Biochemist: The target is a response regulator receiver from Thauera: MRILIVDDDPFAGQVAAAILEELGHDTMLCENAPDAAAQLGEGGNVDLIVCDMNMPLISGIELFRELRAQDCRIPFVLLSGDDAAGLLAAEPGLDACVLKDGDLDNNLARAVERIARVRAA

The starting nanobody, numbered sequentially along the chain, is: QVQLVESGGGLVQAGGSLKVSCAASGRFFLIYNFAWFRQAPGKEREFVSGIFYNGDTKYADSVKGRFTISRDNTKNTVSLQMDSLKPEDTAVYYCAAKSVLLGNSLDPGSMQYWGQGTQVTVSS

Structural biologist: The structures and binding outcomes here are all predictions, with no affinity measurements behind them.

Biochemist: The first design makes L102Y in CDR3, where the leucine only grazes the target's Gly41 and Gln70. What is the expected effect on binding?

Structural biologist: Essentially none is expected, so the starting design remains the baseline. The tyrosine lies against Gln70 and hydrogen-bonds to it, backbone included, yet these contacts bring no clear gain.

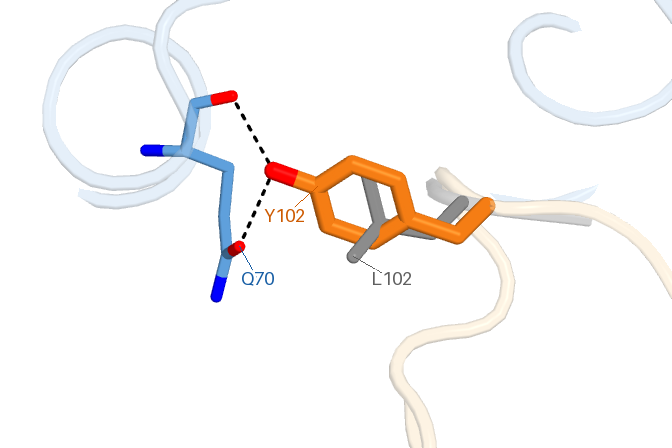
L102Y beside the target's Gln70, with the old side chain gray, the new one orange and target residues blue. Here and below, any dashes link polar atoms that lie close in one sampled model; a bond that most other predictions lack is treated as absent in the text.

Biochemist: What happens to affinity with L30R and Y113F together? Leu30 in CDR1 rests on the target's Leu57 and Ile58, and Tyr113 in CDR3 brushes its Gln70.

Structural biologist: Predicted affinity falls. Arg30 keeps only Leu57, Phe113 has no lasting contact, and the binder's Arg27 loses its salt bridge to the target's Glu62. That loss may contribute, but neither change can be singled out.

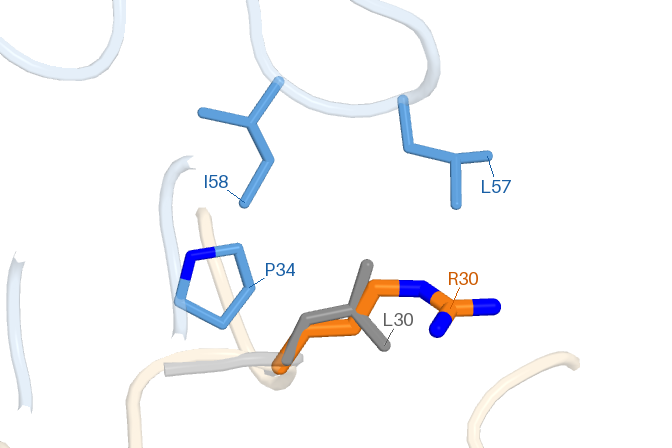
L30R with the target's Pro34, Leu57 and Ile58.

Biochemist: Ser99 in CDR3 just reaches the target's Glu66 and Gln70. Does S99H weaken or strengthen binding?

Structural biologist: Neither, in the prediction. His99 hydrogen-bonds to Glu66 and leans on Gln70, and the binder's Ile31 gains the target's Ile58. However, Leu30 loses Ile58, Ile31 loses Glu66 and Leu101 loses Ala37, so the gains and losses may cancel.

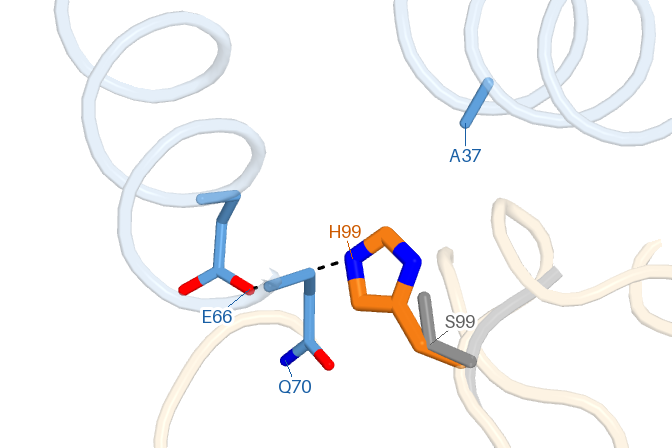
S99H with the target's Ala37, Glu66 and Gln70.

Biochemist: What should I expect from L102W with G103D? Both original CDR3 residues skim the target's Gly41, and Leu102 also skims Gln70.

Structural biologist: Binding is expected to diminish sharply. Trp102 hydrogen-bonds to Gln70, while Asp103 still hardly meets Gly41. The contacts don't explain the drop, and either change could be responsible.

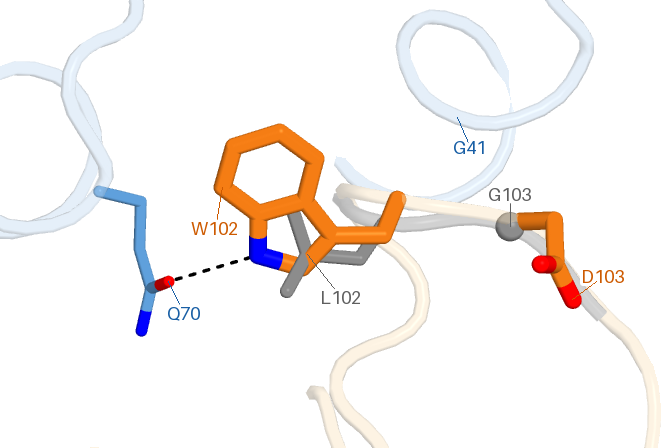
L102W and G103D with the target's Gly41 and Gln70.

Biochemist: And what happens to affinity with G103R alone, at that same light contact with Gly41?

Structural biologist: It falls in the model. Arginine makes the same marginal contact. Glycine allows backbone angles that other residues resist, so the loop may need it for its shape.

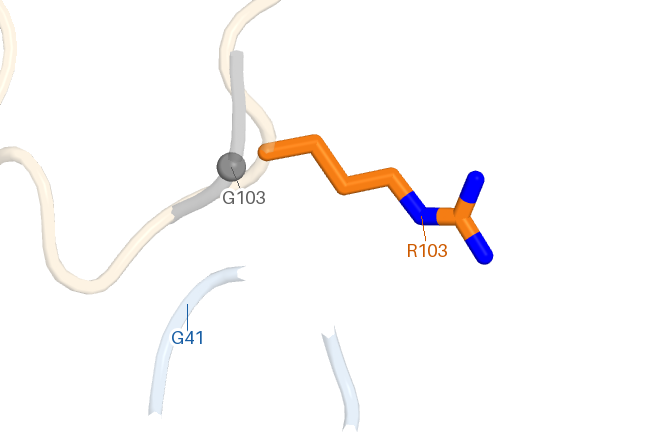
G103R near the target's Gly41.

Biochemist: Tyr53 in CDR2 lies against the target's Pro34, Asp35 and Ala38, and hydrogen-bonds to Asp35. Does Y53F strengthen or weaken binding?

Structural biologist: It weakens predicted binding. The ring retains Pro34 and Ala38 but loses Asp35 entirely. Since only the hydroxyl is removed, its hydrogen bond probably matters.

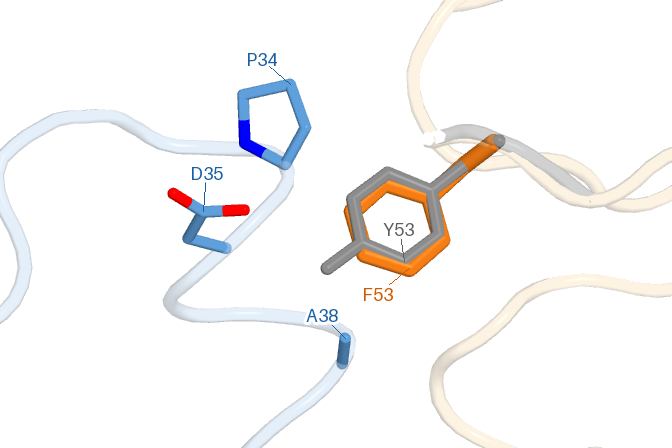
Y53F with the target's Pro34, Asp35 and Ala38.

Biochemist: What is the expected effect of Y53I, replacing that same tyrosine over Pro34, Asp35 and Ala38?

Structural biologist: A large loss of binding is expected. Isoleucine reaches only Pro34. Comparison with phenylalanine suggests that the broad ring contributes too, covering a stretch of helix that a shorter, branched side chain cannot.

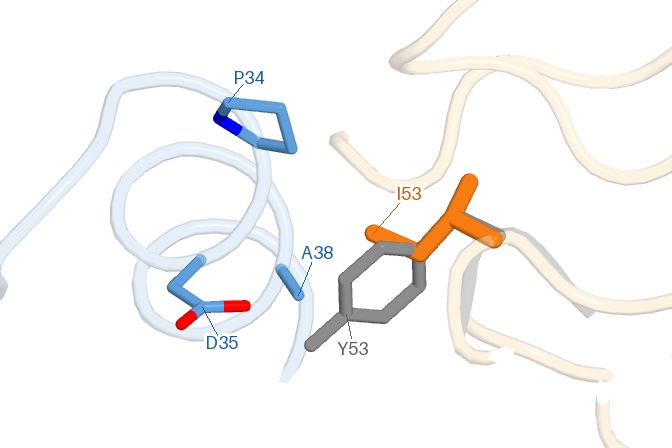
Y53I with the target's Pro34, Asp35 and Ala38.

Biochemist: Back to Gly103, at the fringe of the target's Gly41. How does affinity respond to G103V?

Structural biologist: Computed affinity drops, and valine makes no persistent contact with the target. A hydrophobic residue and a charged one both cost something here, which fits a need for glycine's flexibility or small size.

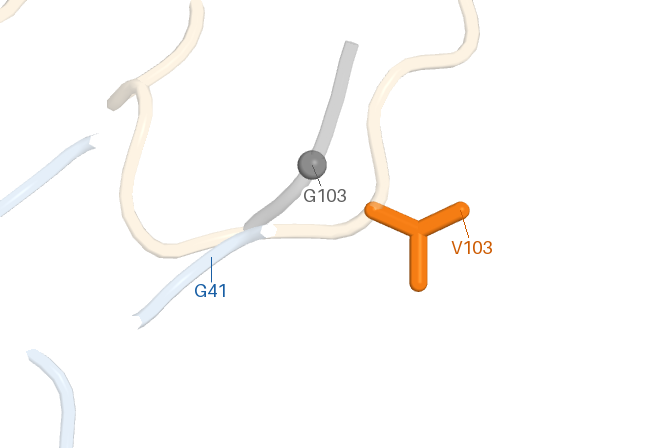
G103V near the target's Gly41.

Biochemist: Ile31 in CDR1 sits against the target's Pro34, Ala37 and Glu66. Does I31T weaken or strengthen binding?

Structural biologist: Neither; predicted binding is about steady. The smaller, more polar threonine keeps only Pro34, so isoleucine's other contacts apparently add little.

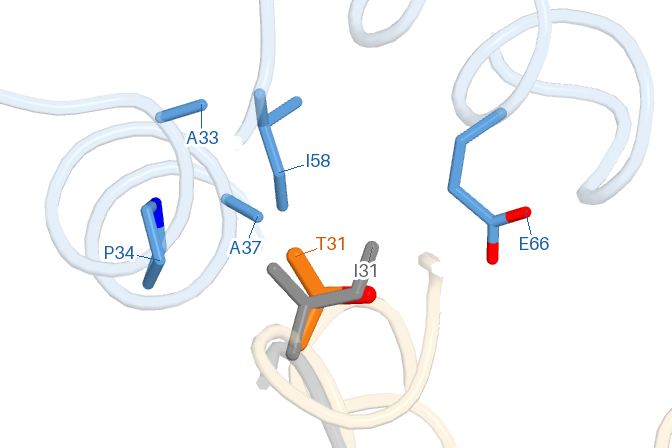
I31T among the target's Ala33, Pro34, Ala37, Ile58 and Glu66.

Biochemist: What is expected from L30H with Y113S? Again, Leu30 covers the target's Leu57 and Ile58, and Tyr113 grazes Gln70.

Structural biologist: Binding is expected to diminish. His30 holds only Leu57, and Ser113 makes no stable contact. As in the earlier pair, both Ile58 packing and the tyrosine are lost, so the cause stays ambiguous.

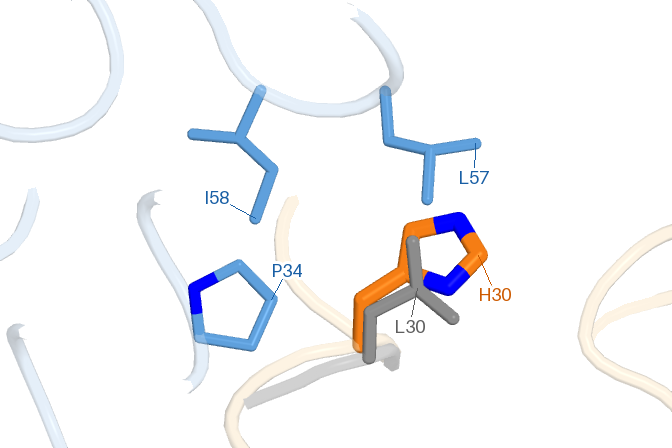
L30H with the target's Pro34, Leu57 and Ile58.

Biochemist: Phe52 in CDR2 has no regular contact with the target. What happens to affinity with F52R?

Structural biologist: It holds roughly steady in the model. Arginine doesn't engage the target either, which probably explains why such different chemistry is tolerated.

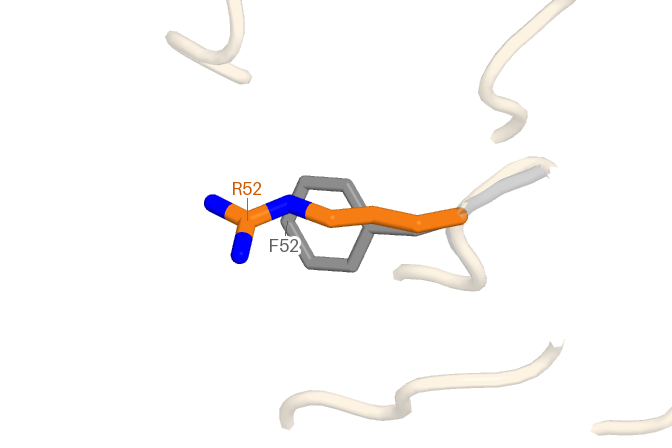
F52R, with no target residue close enough to be drawn.

Biochemist: Do Y53T and L101F together strengthen or weaken binding? Tyr53 spans the target's Pro34, Asp35 and Ala38, while Leu101 in CDR3 nestles among its Ala37, Leu40, Leu67 and Gln70.

Structural biologist: They weaken predicted binding greatly, and the binder has no reliable placement from which to read contacts. Losing Tyr53 could be enough, judging by isoleucine there. Phenylalanine might also crowd the site at 101, but this design cannot establish that.

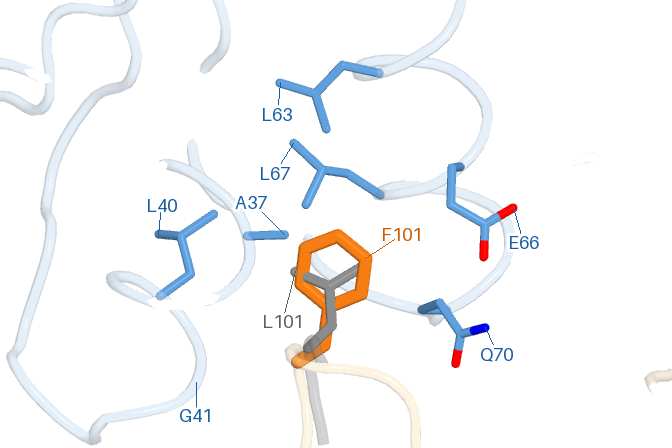
L101F among target residues including Ala37, Leu40, Leu67 and Gln70.

Biochemist: What is the expected effect of Y53D, replacing the tyrosine that hydrogen-bonds to the target's Asp35?

Structural biologist: Binding is expected to diminish severely, and the model again cannot place the binder with confidence. Aspartate lacks both the ring and the donor hydroxyl, and its negative charge would likely repel Asp35.

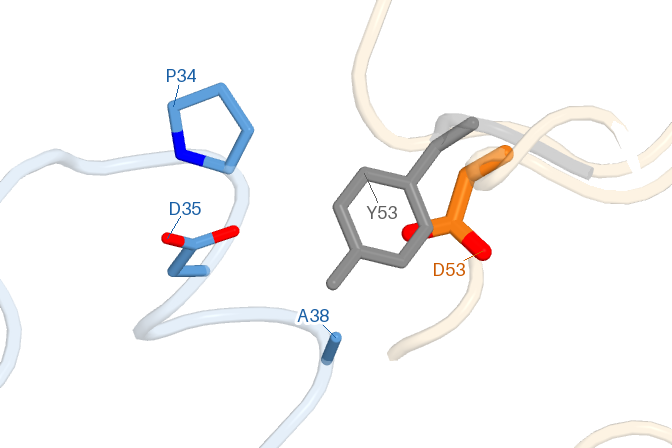
Y53D with the target's Pro34, Asp35 and Ala38.

Biochemist: What happens to affinity when L30E alone replaces the leucine resting on the target's Leu57 and Ile58?

Structural biologist: Predicted affinity hardly moves, although glutamate merely brushes Pro34 and Ile58. So leucine's packing seems dispensable. The earlier paired losses may instead reflect replacing Tyr113, or a poor fit for arginine and histidine in particular.

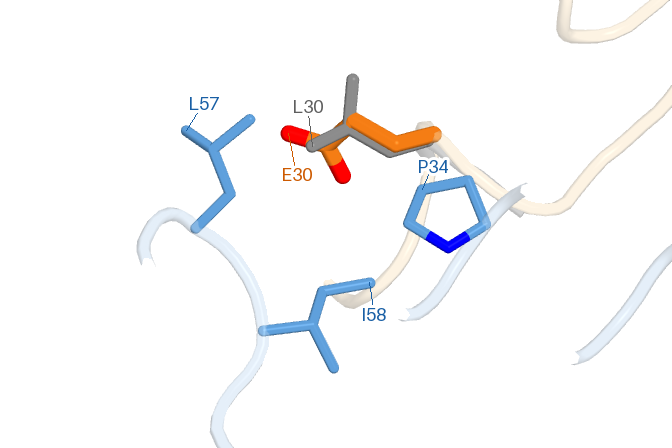
L30E with the target's Pro34, Leu57 and Ile58.

Biochemist: Does I31L weaken or strengthen binding? The isoleucine meets the target's Pro34, Ala37 and Glu66.

Structural biologist: It strengthens predicted binding, and this design becomes the baseline. Leu31 keeps Pro34 and Glu66 and exchanges Ala37 for Ile58, while the binder's Phe28 loses Glu66. Leucine branches farther from the backbone, which may seat it better between Pro34 and Ile58. With threonine neutral, shape seems to matter more than hydrophobicity alone.

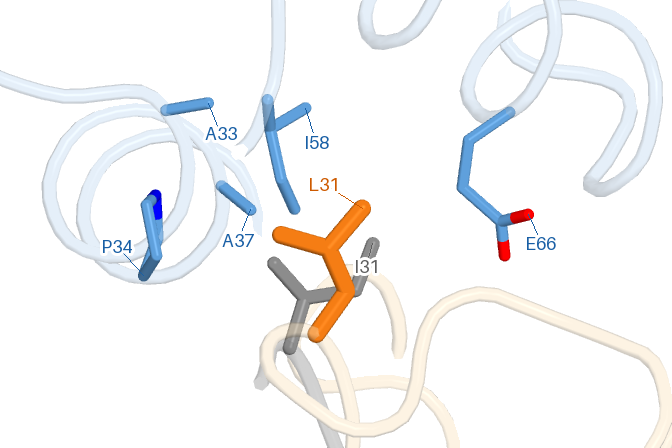
I31L among the target's Ala33, Pro34, Ala37, Ile58 and Glu66.

Biochemist: With Leu31 in place, what is expected from S99H plus L102Y? Ser99 now rests on the target's Gln70, and Leu102 grazes Gly41 and Gln70.

Structural biologist: They are expected to enhance binding, and both carry forward. His99 hydrogen-bonds to Glu66 and lies against it and Gln70, while Tyr102 hydrogen-bonds to Gln70, including its backbone. The binder's Phe28 regains Glu66, though Leu101 loses it and Tyr32 gives up its hydrogen bonds to Glu66 and Gln70. CDR3 seems to take over these polar partners. Each change was neutral alone on the old baseline, so the gain may depend on their pairing, on Leu31, or on both.

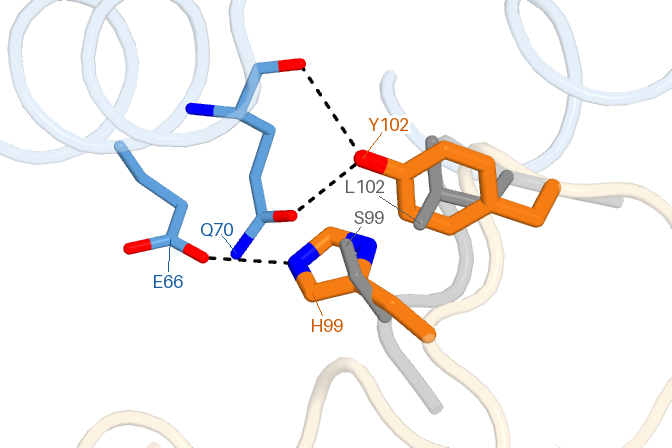
S99H and L102Y with the target's Glu66 and Gln70.

Biochemist: Which design comes out best overall?

Structural biologist: The one with I31L, S99H and L102Y, which has a confidently modelled interface and is predicted to bind far better than the start: QVQLVESGGGLVQAGGSLKVSCAASGRFFLLYNFAWFRQAPGKEREFVSGIFYNGDTKYADSVKGRFTISRDNTKNTVSLQMDSLKPEDTAVYYCAAKHVLYGNSLDPGSMQYWGQGTQVTVSS

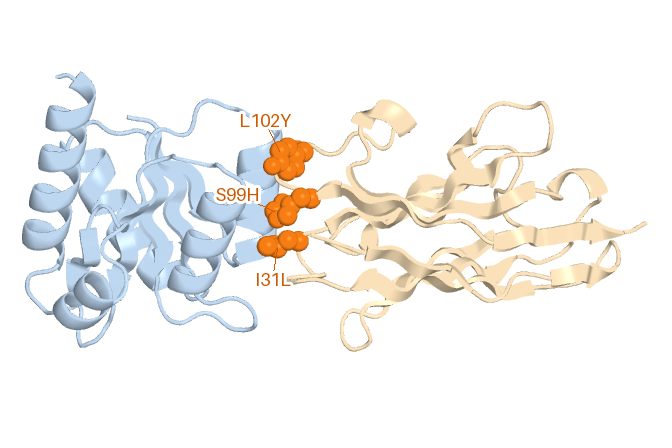
The whole final complex, with the target pale blue, the binder pale orange and side chains that differ from the start as orange spheres.

Biochemist: So what does this target want from a binder?

Structural biologist: The predictions favor hydrophobic packing across its helices and the Leu57 and Ile58 loop, combined with well-placed hydrogen bonds. The clearest preference is tyrosine at binder position 53, with its ring over the target's Pro34 and Ala38 and its hydroxyl at Asp35. Leucine suits 31, bridging Pro34, Ile58 and Glu66. Alongside it, histidine at 99 and tyrosine at 102 together supply polar partners for Glu66 and Gln70.

The binder's Phe28, Val100 and Leu101 provide further nonpolar packing, though none is varied alone. Leu30 covers the target's loop but can give way to glutamate, and position 52 tolerates arginine. The predictions argue against removing the ring or hydroxyl at 53, replacing Gly103 despite its scant contact, or changing 30 and 113 together.